# Designing a nanobody against a PepSY domain-containing protein

The target is a PepSY domain-containing protein: MKRLATLAIVLAAKTTGAVAQEVDEATVGKINAMLTEMQCEVDPVNIEADDGGYELDDVFCADGQYDIKLDANLAVTEKRKE

The starting nanobody, numbered sequentially along its chain, is: QVQLQESGGGLVQAGGSLRLSCAASGTTLSSYIVGWYRQAPGKEREFVATIGLRGVTRYADSVKGRFTISRDNAKNTVYLQMNSLKPEDTAVYYCAVRTYRDRDKYYWGQGTQVTVSS

Folding the sequences together gives this model.
């Protein structure tokens, strides 16, 4: 999912259904900060909202690459090595 | 089209240092995970180090504490500082790039020879 920043003020209507919800910039910043503390990084386009929490795909860490799930408080609930 | 060129290899005495460079053209390295790999004669190519887009690094156990990978996105270049070199570090060193998603699809450079004499 690419960012809609250039169209940001208007933002195209979100499509219904399966498209993951956008995660706001402040939350992305908090997720990046926690990942930095874990010696990890992620492409922001791979951050998706998921039932009150977040799903991070293709997270690159010093010890490997993972898919990570976070709860609403940004606590890691799953870290699965790819 | 991604084109990678390694430089900085050569002959060095054990205990010495070398700095390898990987310069790219046809693309911007800031968009890739960049790694160094090496292949000694008669052996399979092996992982040495990688650096992610935001600077997260990984190292092979055999080089930790001796080698440092870094990137300079302004110069579109990635470096491998190799200190405390040993004869077993003798190999052709390759720069390679990949994206986060395609962990098995690499774009490779031509390689540069590093020879460590005892």

All structures and binding effects described here are computer predictions, not measurements.

## Trial 1: L53G + R54D

The pair L53G + R54D scores below the starting design. Leu53 and Arg54, in the binder's CDR2 loop, both make backbone hydrogen bonds to the target's Glu41, and Arg54 also packs against it. The variant has no reliable predicted pose. Aspartate may repel the glutamate and glycine may loosen the loop, but their effects cannot be separated.

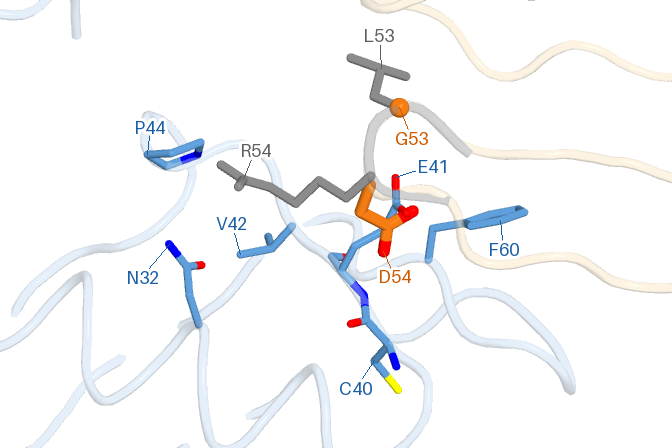
L53G + R54D overlaid on the earlier pose near target Glu41, with old side chains in gray, new ones in orange and target residues in blue. Dashes in these pictures mark polar contacts in a single prediction; the description keeps to bonds found in a majority of the models.

## Trial 2: V56I

V56I scores level with the current lead, still the starting design. Val56 in CDR2 lies against target Gln39, Cys40, Glu41, Phe60, Cys61 and Ala62, with a backbone hydrogen bond to Glu41. Isoleucine, similarly branched but slightly larger, reproduces all of this. The mutation is not kept.

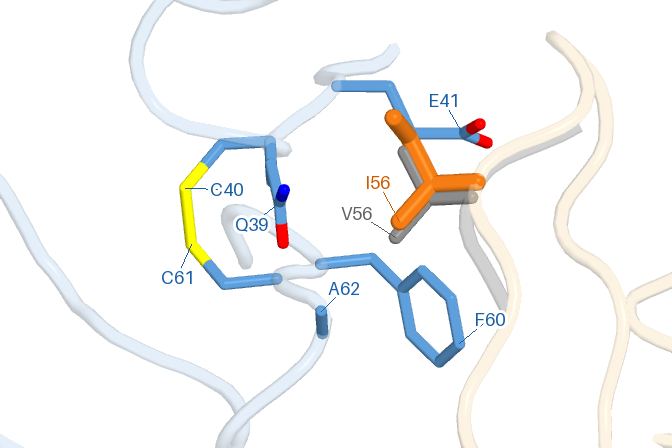
V56I beside target Gln39 to Glu41 and Phe60 to Ala62.

## Trial 3: G55N + R103Y

With G55N + R103Y, predicted affinity falls. Binder Gly55 makes a backbone hydrogen bond to target Glu41, while Arg103 in CDR3 packs against target Gln65 and Glu82 and forms a salt bridge with the latter. Neutral tyrosine cannot form that bridge, but the variant's placement is uncertain and either mutation could be responsible.

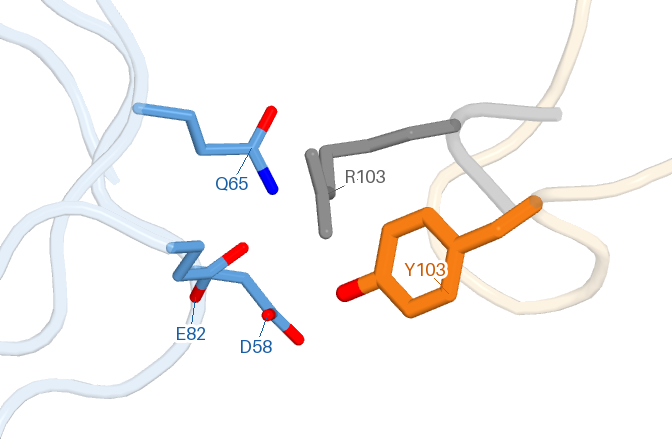
R103Y overlaid on the earlier pose, with target Asp58, Gln65 and Glu82.

## Trial 4: S31R

S31R leaves predicted affinity essentially unchanged. Neither serine nor arginine at this CDR1 position makes steady contact with the target, so the added charge has no evident partner. The current lead stands.

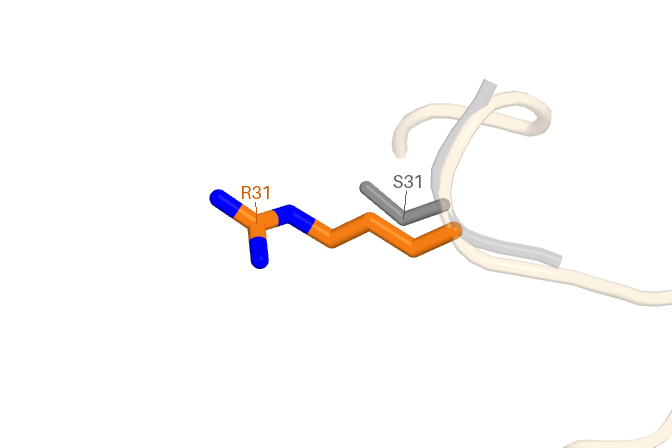
S31R, with no target residue close enough to show.

## Trial 5: G55Q + R101T

G55Q + R101T is computed to be neutral and is not retained. Gln55 preserves the backbone hydrogen bond to target Glu41, so glycine is not required for it. In CDR3, Arg101 only grazes target Asn46 and Asp58, whereas Thr101 hydrogen-bonds to Asp58. A new hydrogen bond need not bring a net gain, perhaps because it replaces bonds to water.

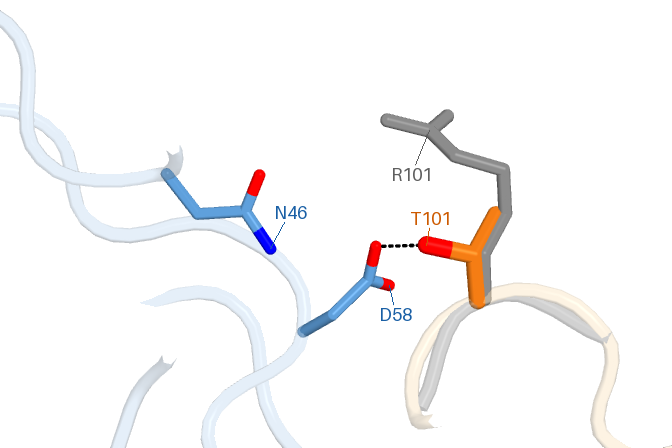
R101T near target Asn46 and Asp58.

## Trial 6: R54K + Y100N

The R54K + Y100N variant is expected to be a weaker binder. Tyr100 in CDR3 packs against target Glu41, Asp43 and Phe60, hydrogen-bonds to Glu41, and makes a backbone hydrogen bond to Gln65. Asparagine lacks its reach and aromatic surface, while lysine preserves the charge of binder Arg54. That makes Y100N the likelier cause, though the mutations are tested together and yield no dependable pose.

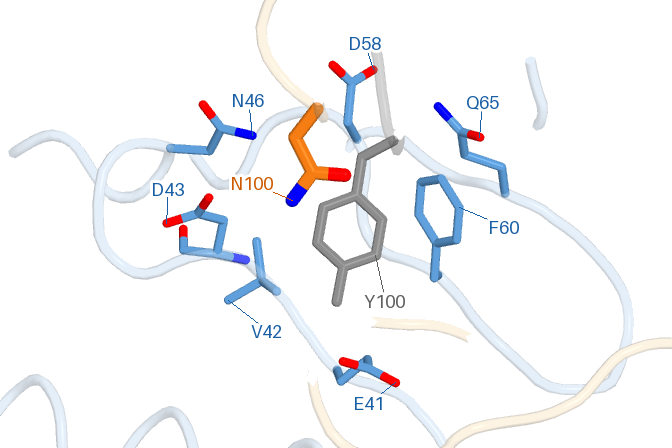
Y100N among target residues including Glu41, Asp43, Phe60 and Gln65.

## Trial 7: R103M

R103M scores about the same as the current lead and is set aside. Methionine still packs against target Gln65 but gives up the arginine's contact and salt bridge with Glu82. That charge pair apparently contributes little here, so its loss alone is unlikely to explain trial 3.

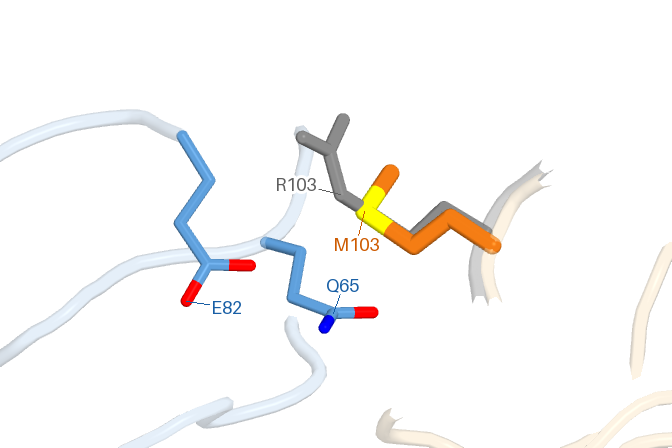
R103M beside target Gln65 and Glu82.

## Trial 8: L53N + R58Y

Combining L53N + R58Y is computed to be unfavorable. In the current lead's CDR2, Leu53 bonds to target Glu41 through the backbone and Arg58 rests against target Ala62. A rigid tyrosine ring might fit poorly there, but without a trustworthy model of the complex the cause remains open.

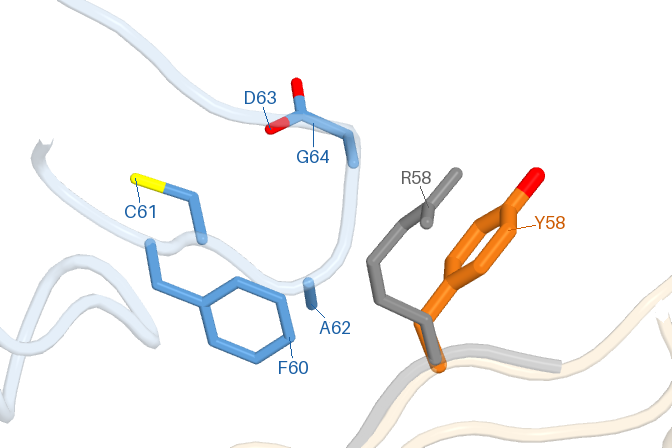
R58Y overlaid on the earlier pose, beside target Phe60 to Gly64.

## Trial 9: I33L + R58A

Predicted affinity rises with I33L + R58A, which becomes the current lead. Leu33 in CDR1 packs against target Phe60 as isoleucine did, and Ala58 keeps the contact with target Ala62 despite its small size. The binder's unchanged Thr50 now also meets Phe60. The pair may let the binder settle more closely around that ring, though neither mutation can be credited individually.

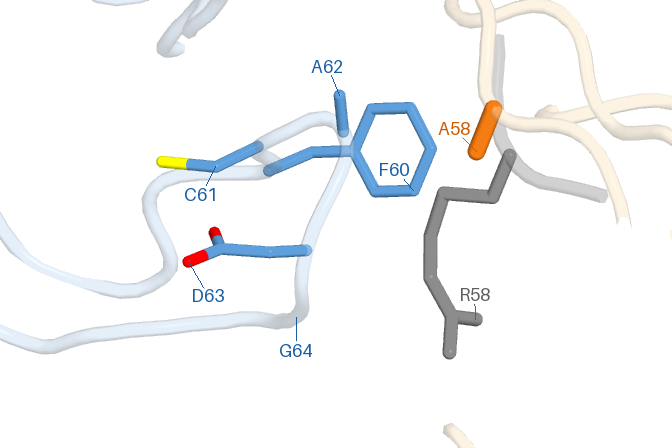
R58A beside target Phe60 to Gly64, including Ala62.

## Trial 10: S31R + V56I

S31R + V56I scores above the current lead, and both mutations are carried forward. Arg31 still has no steady partner on the target. Ile56 keeps valine's contacts except that with target Ala62, and binder Arg54 gains packing against target Asn32. Each mutation was neutral alone in the starting design, so the gain may depend on their combination or on the I33L + R58A background.

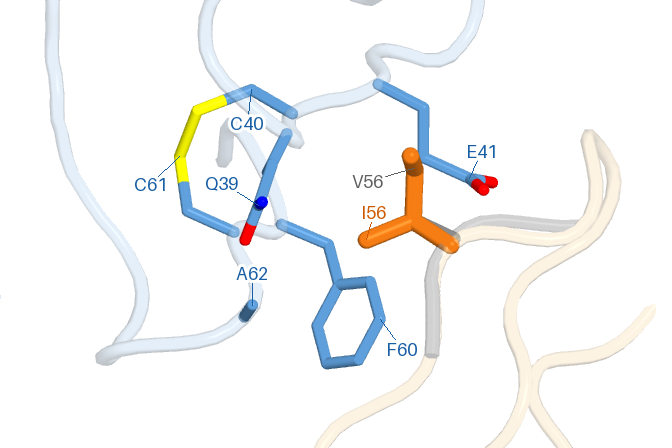
V56I with target Gln39, Cys40, Glu41, Phe60, Cys61 and Ala62.

## Trial 11: T57Y

T57Y scores far below the current lead. Thr57 in CDR2 only brushes target Ala62, yet with tyrosine no convincing pose emerges. So slight a contact does not explain the loss; the bulky ring may disturb the neighboring binder residues Ile56 and Ala58.

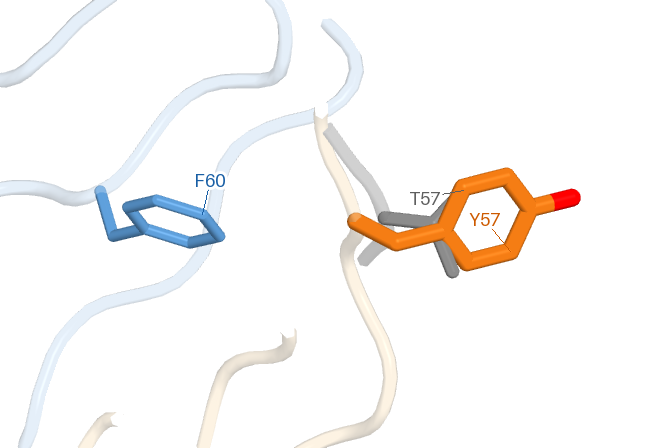
T57Y with target Phe60.

## Trial 12: L53S

L53S is expected to make a stronger binder and joins the current lead. Leucine engaged target Glu41 only through the backbone. Serine keeps that bond and adds a side-chain hydrogen bond to the same residue. A small hydroxyl donor suits a carboxylate, which probably explains the gain, even though binder Arg103 loses its packing against target Gln65.

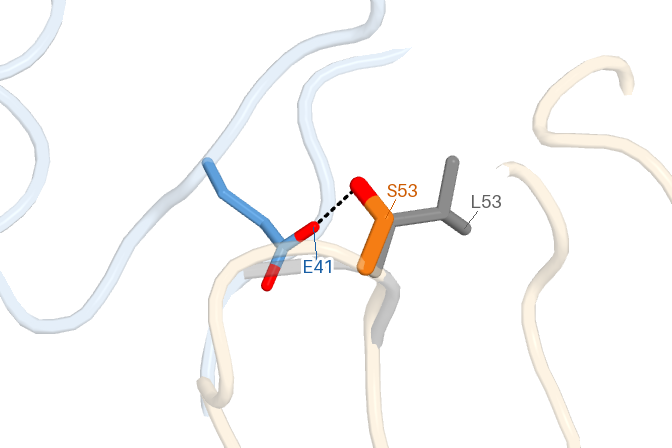
L53S beside target Glu41.

## Trial 13: R54L

Predicted affinity falls sharply with R54L. Binder Arg54 packs against target Asn32 and Glu41 and makes a backbone hydrogen bond to Glu41; the leucine variant cannot be placed with confidence. A long, positive side chain plausibly suits this polar, acidic spot better than a branched hydrocarbon, which also fits the result with aspartate in trial 1.

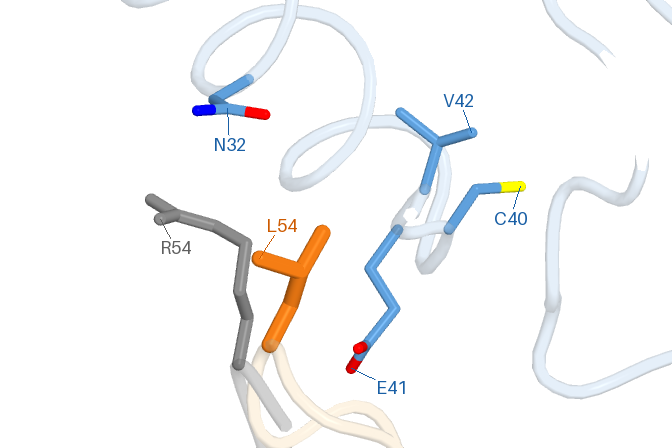
R54L overlaid on the earlier pose, with target Asn32, Cys40, Glu41 and Val42.

## Trial 14: T99D

T99D is computed to be highly unfavorable. Thr99 in CDR3 has no steady target contact, so lost contacts at this position cannot explain why the pose becomes uncertain. Aspartate might distort the loop between binder Arg98 and Tyr100, which both hydrogen-bond to target Gln65, or bring unwelcome charge toward an acidic surface.

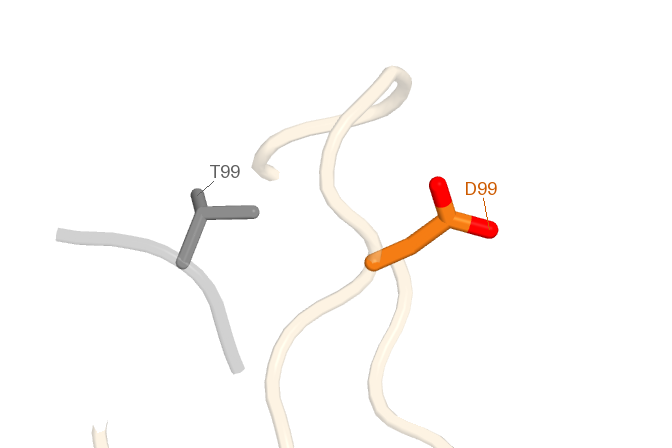
T99D overlaid on the earlier pose, with no target residue near enough to draw.

## Trial 15: K105P

The K105P variant scores above the current lead and replaces it. Neither lysine nor proline at this CDR3 position touches the target steadily, so direct contacts offer no explanation. Proline restricts the backbone and may help hold the loop in a shape suited to binding.

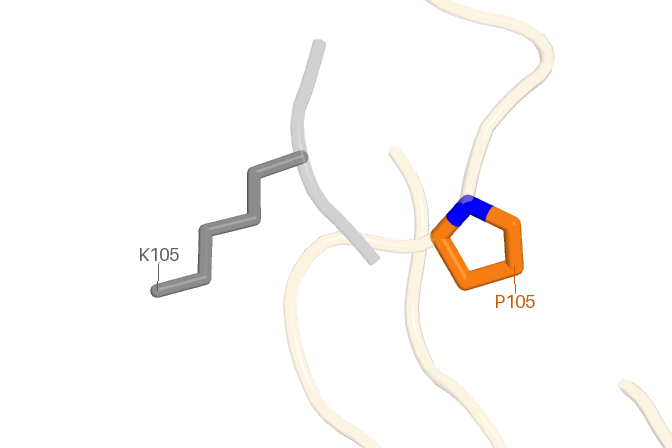
K105P with the old binder overlaid on the new pose and no target residue within drawing range.

## Trial 16: L33P + S53L

L33P + S53L is expected to produce a much weaker binder. Pro33 loses leucine's packing against target Phe60, while Leu53 keeps the backbone bond to target Glu41 but lacks serine's side-chain bond. Binder Arg103 also loses its salt bridge with target Glu82. Reversing trial 12 probably costs something, and proline may add to it, but their shares are unknown.

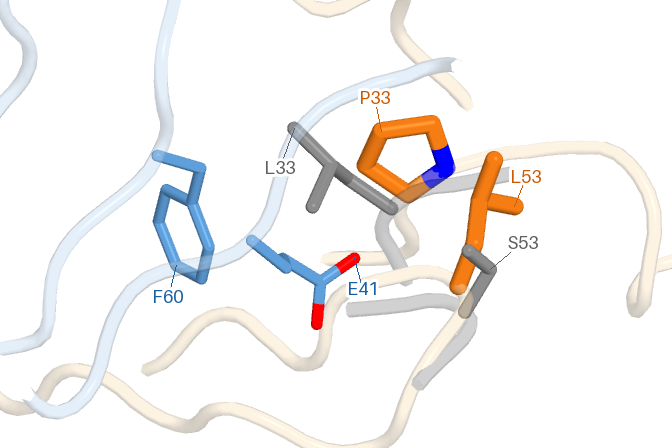
L33P + S53L with target Glu41 and Phe60.

## Trial 17: G52R + S53T

With G52R + S53T, predicted affinity falls steeply and no credible pose remains. Gly52 in CDR2 sits at the edge of contact with target Glu41 and Phe60, where an arginine may have no room. Threonine keeps the hydroxyl of binder Ser53 but adds a methyl group. Crowding at position 52 is a reasonable guess, although the pair does not isolate it.

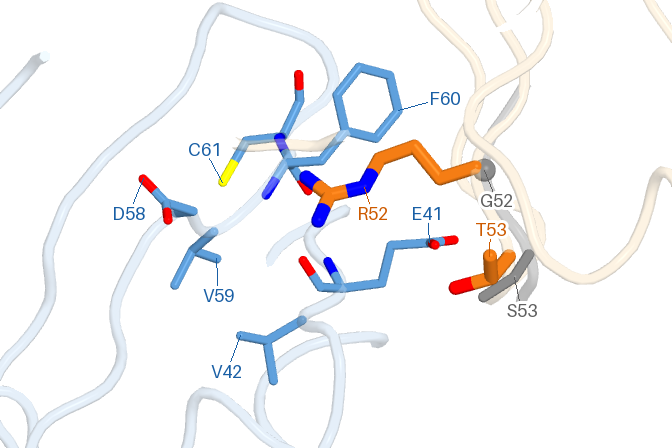
G52R + S53T overlaid on the earlier pose, near target residues including Glu41 and Phe60.

## Trial 18: L33G

L33G scores well below the current lead, by a wide margin, and leaves the pose unresolved. Glycine removes the binder side chain that packs against target Phe60. Isoleucine and leucine both make that contact, whereas the proline and glycine variants fare badly, suggesting that the ring needs a sizable nonpolar partner here.

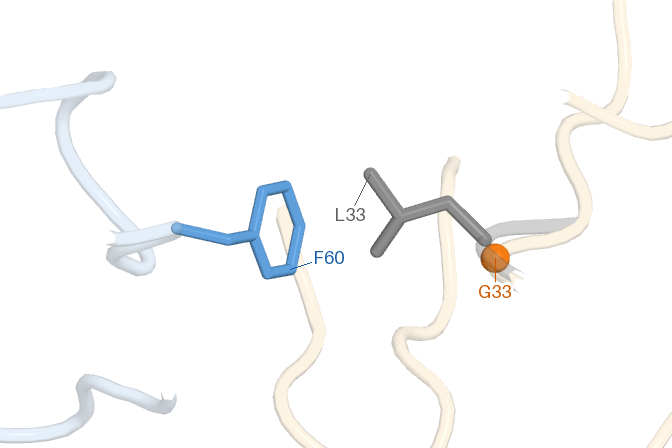
L33G overlaid on the earlier pose, beside target Phe60.

## Trial 19: Y100N

On its own, Y100N is computed to be strongly unfavorable, again without a reliable pose. Asparagine is probably too short to reproduce tyrosine's packing against target Glu41, Asp43 and Phe60 together with its hydrogen bond to Glu41. This supports the reading of trial 6, although R54K by itself remains untested.

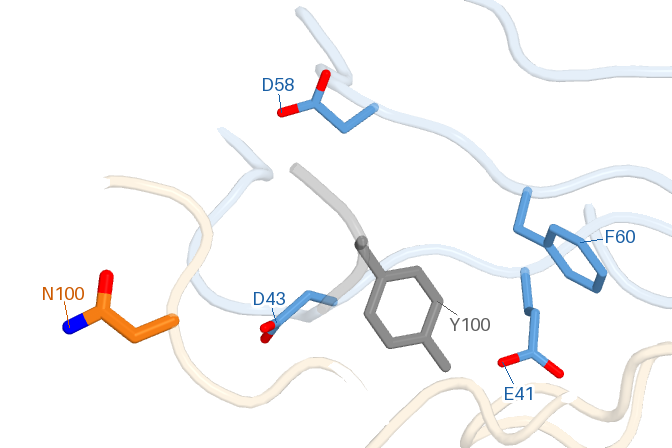
Y100N overlaid on the earlier pose, with target Glu41, Asp43, Asp58 and Phe60.

## The final design

The best design is the lead from trial 15, carrying S31R + I33L + L53S + V56I + R58A + K105P. It scores far above the starting design, and its interface is predicted with confidence.

Its sequence is: QVQLQESGGGLVQAGGSLRLSCAASGTTLSRYLVGWYRQAPGKEREFVATIGSRGITAYADSVKGRFTISRDNAKNTVYLQMNSLKPEDTAVYYCAVRTYRDRDPYYWGQGTQVTVSS

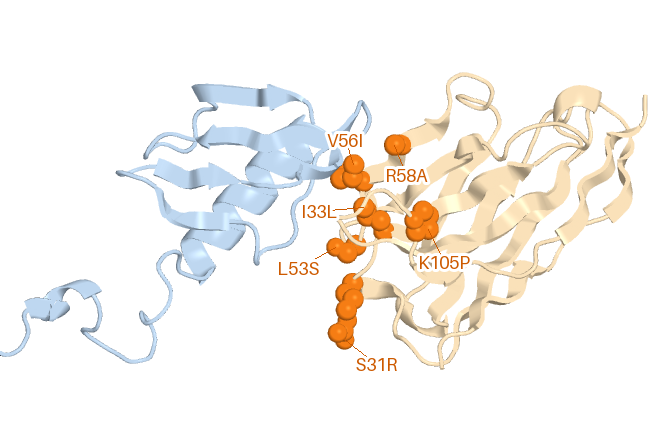
The final complex, with the target in pale blue, the binder in pale orange and side chains that differ from the start as orange spheres.

## What this target wants from a binder

The predictions favor an interface built around the target's Glu41 and Phe60. Binder residues 53 to 56 hold Glu41 through backbone hydrogen bonds, best supported by a small hydroxyl at 53 and arginine at 54. Phe60 is covered by binder Leu33, Thr50, Ile56 and Ala58, with aliphatic side chains suiting 33 and 56 and a small one sufficing at 58. Binder Tyr100 spans both target residues, and the position appears to need a large aromatic side chain that can also hydrogen-bond.

At the periphery, binder Arg98 hydrogen-bonds to target Gln65, Arg101 packs against Asp58, and Arg103 meets Gln65 and Glu82. Some substitutions at binder positions 55, 101 and 103 are tolerated, and proline is favored at 105 without touching the target.

The predictions argue against stripping the side chain from 33, shrinking Tyr100, or placing leucine at 54, tyrosine at 57 or aspartate at 99. Bulk at 52 and negative charge at 54 are also suspect, though each was tried only alongside another mutation.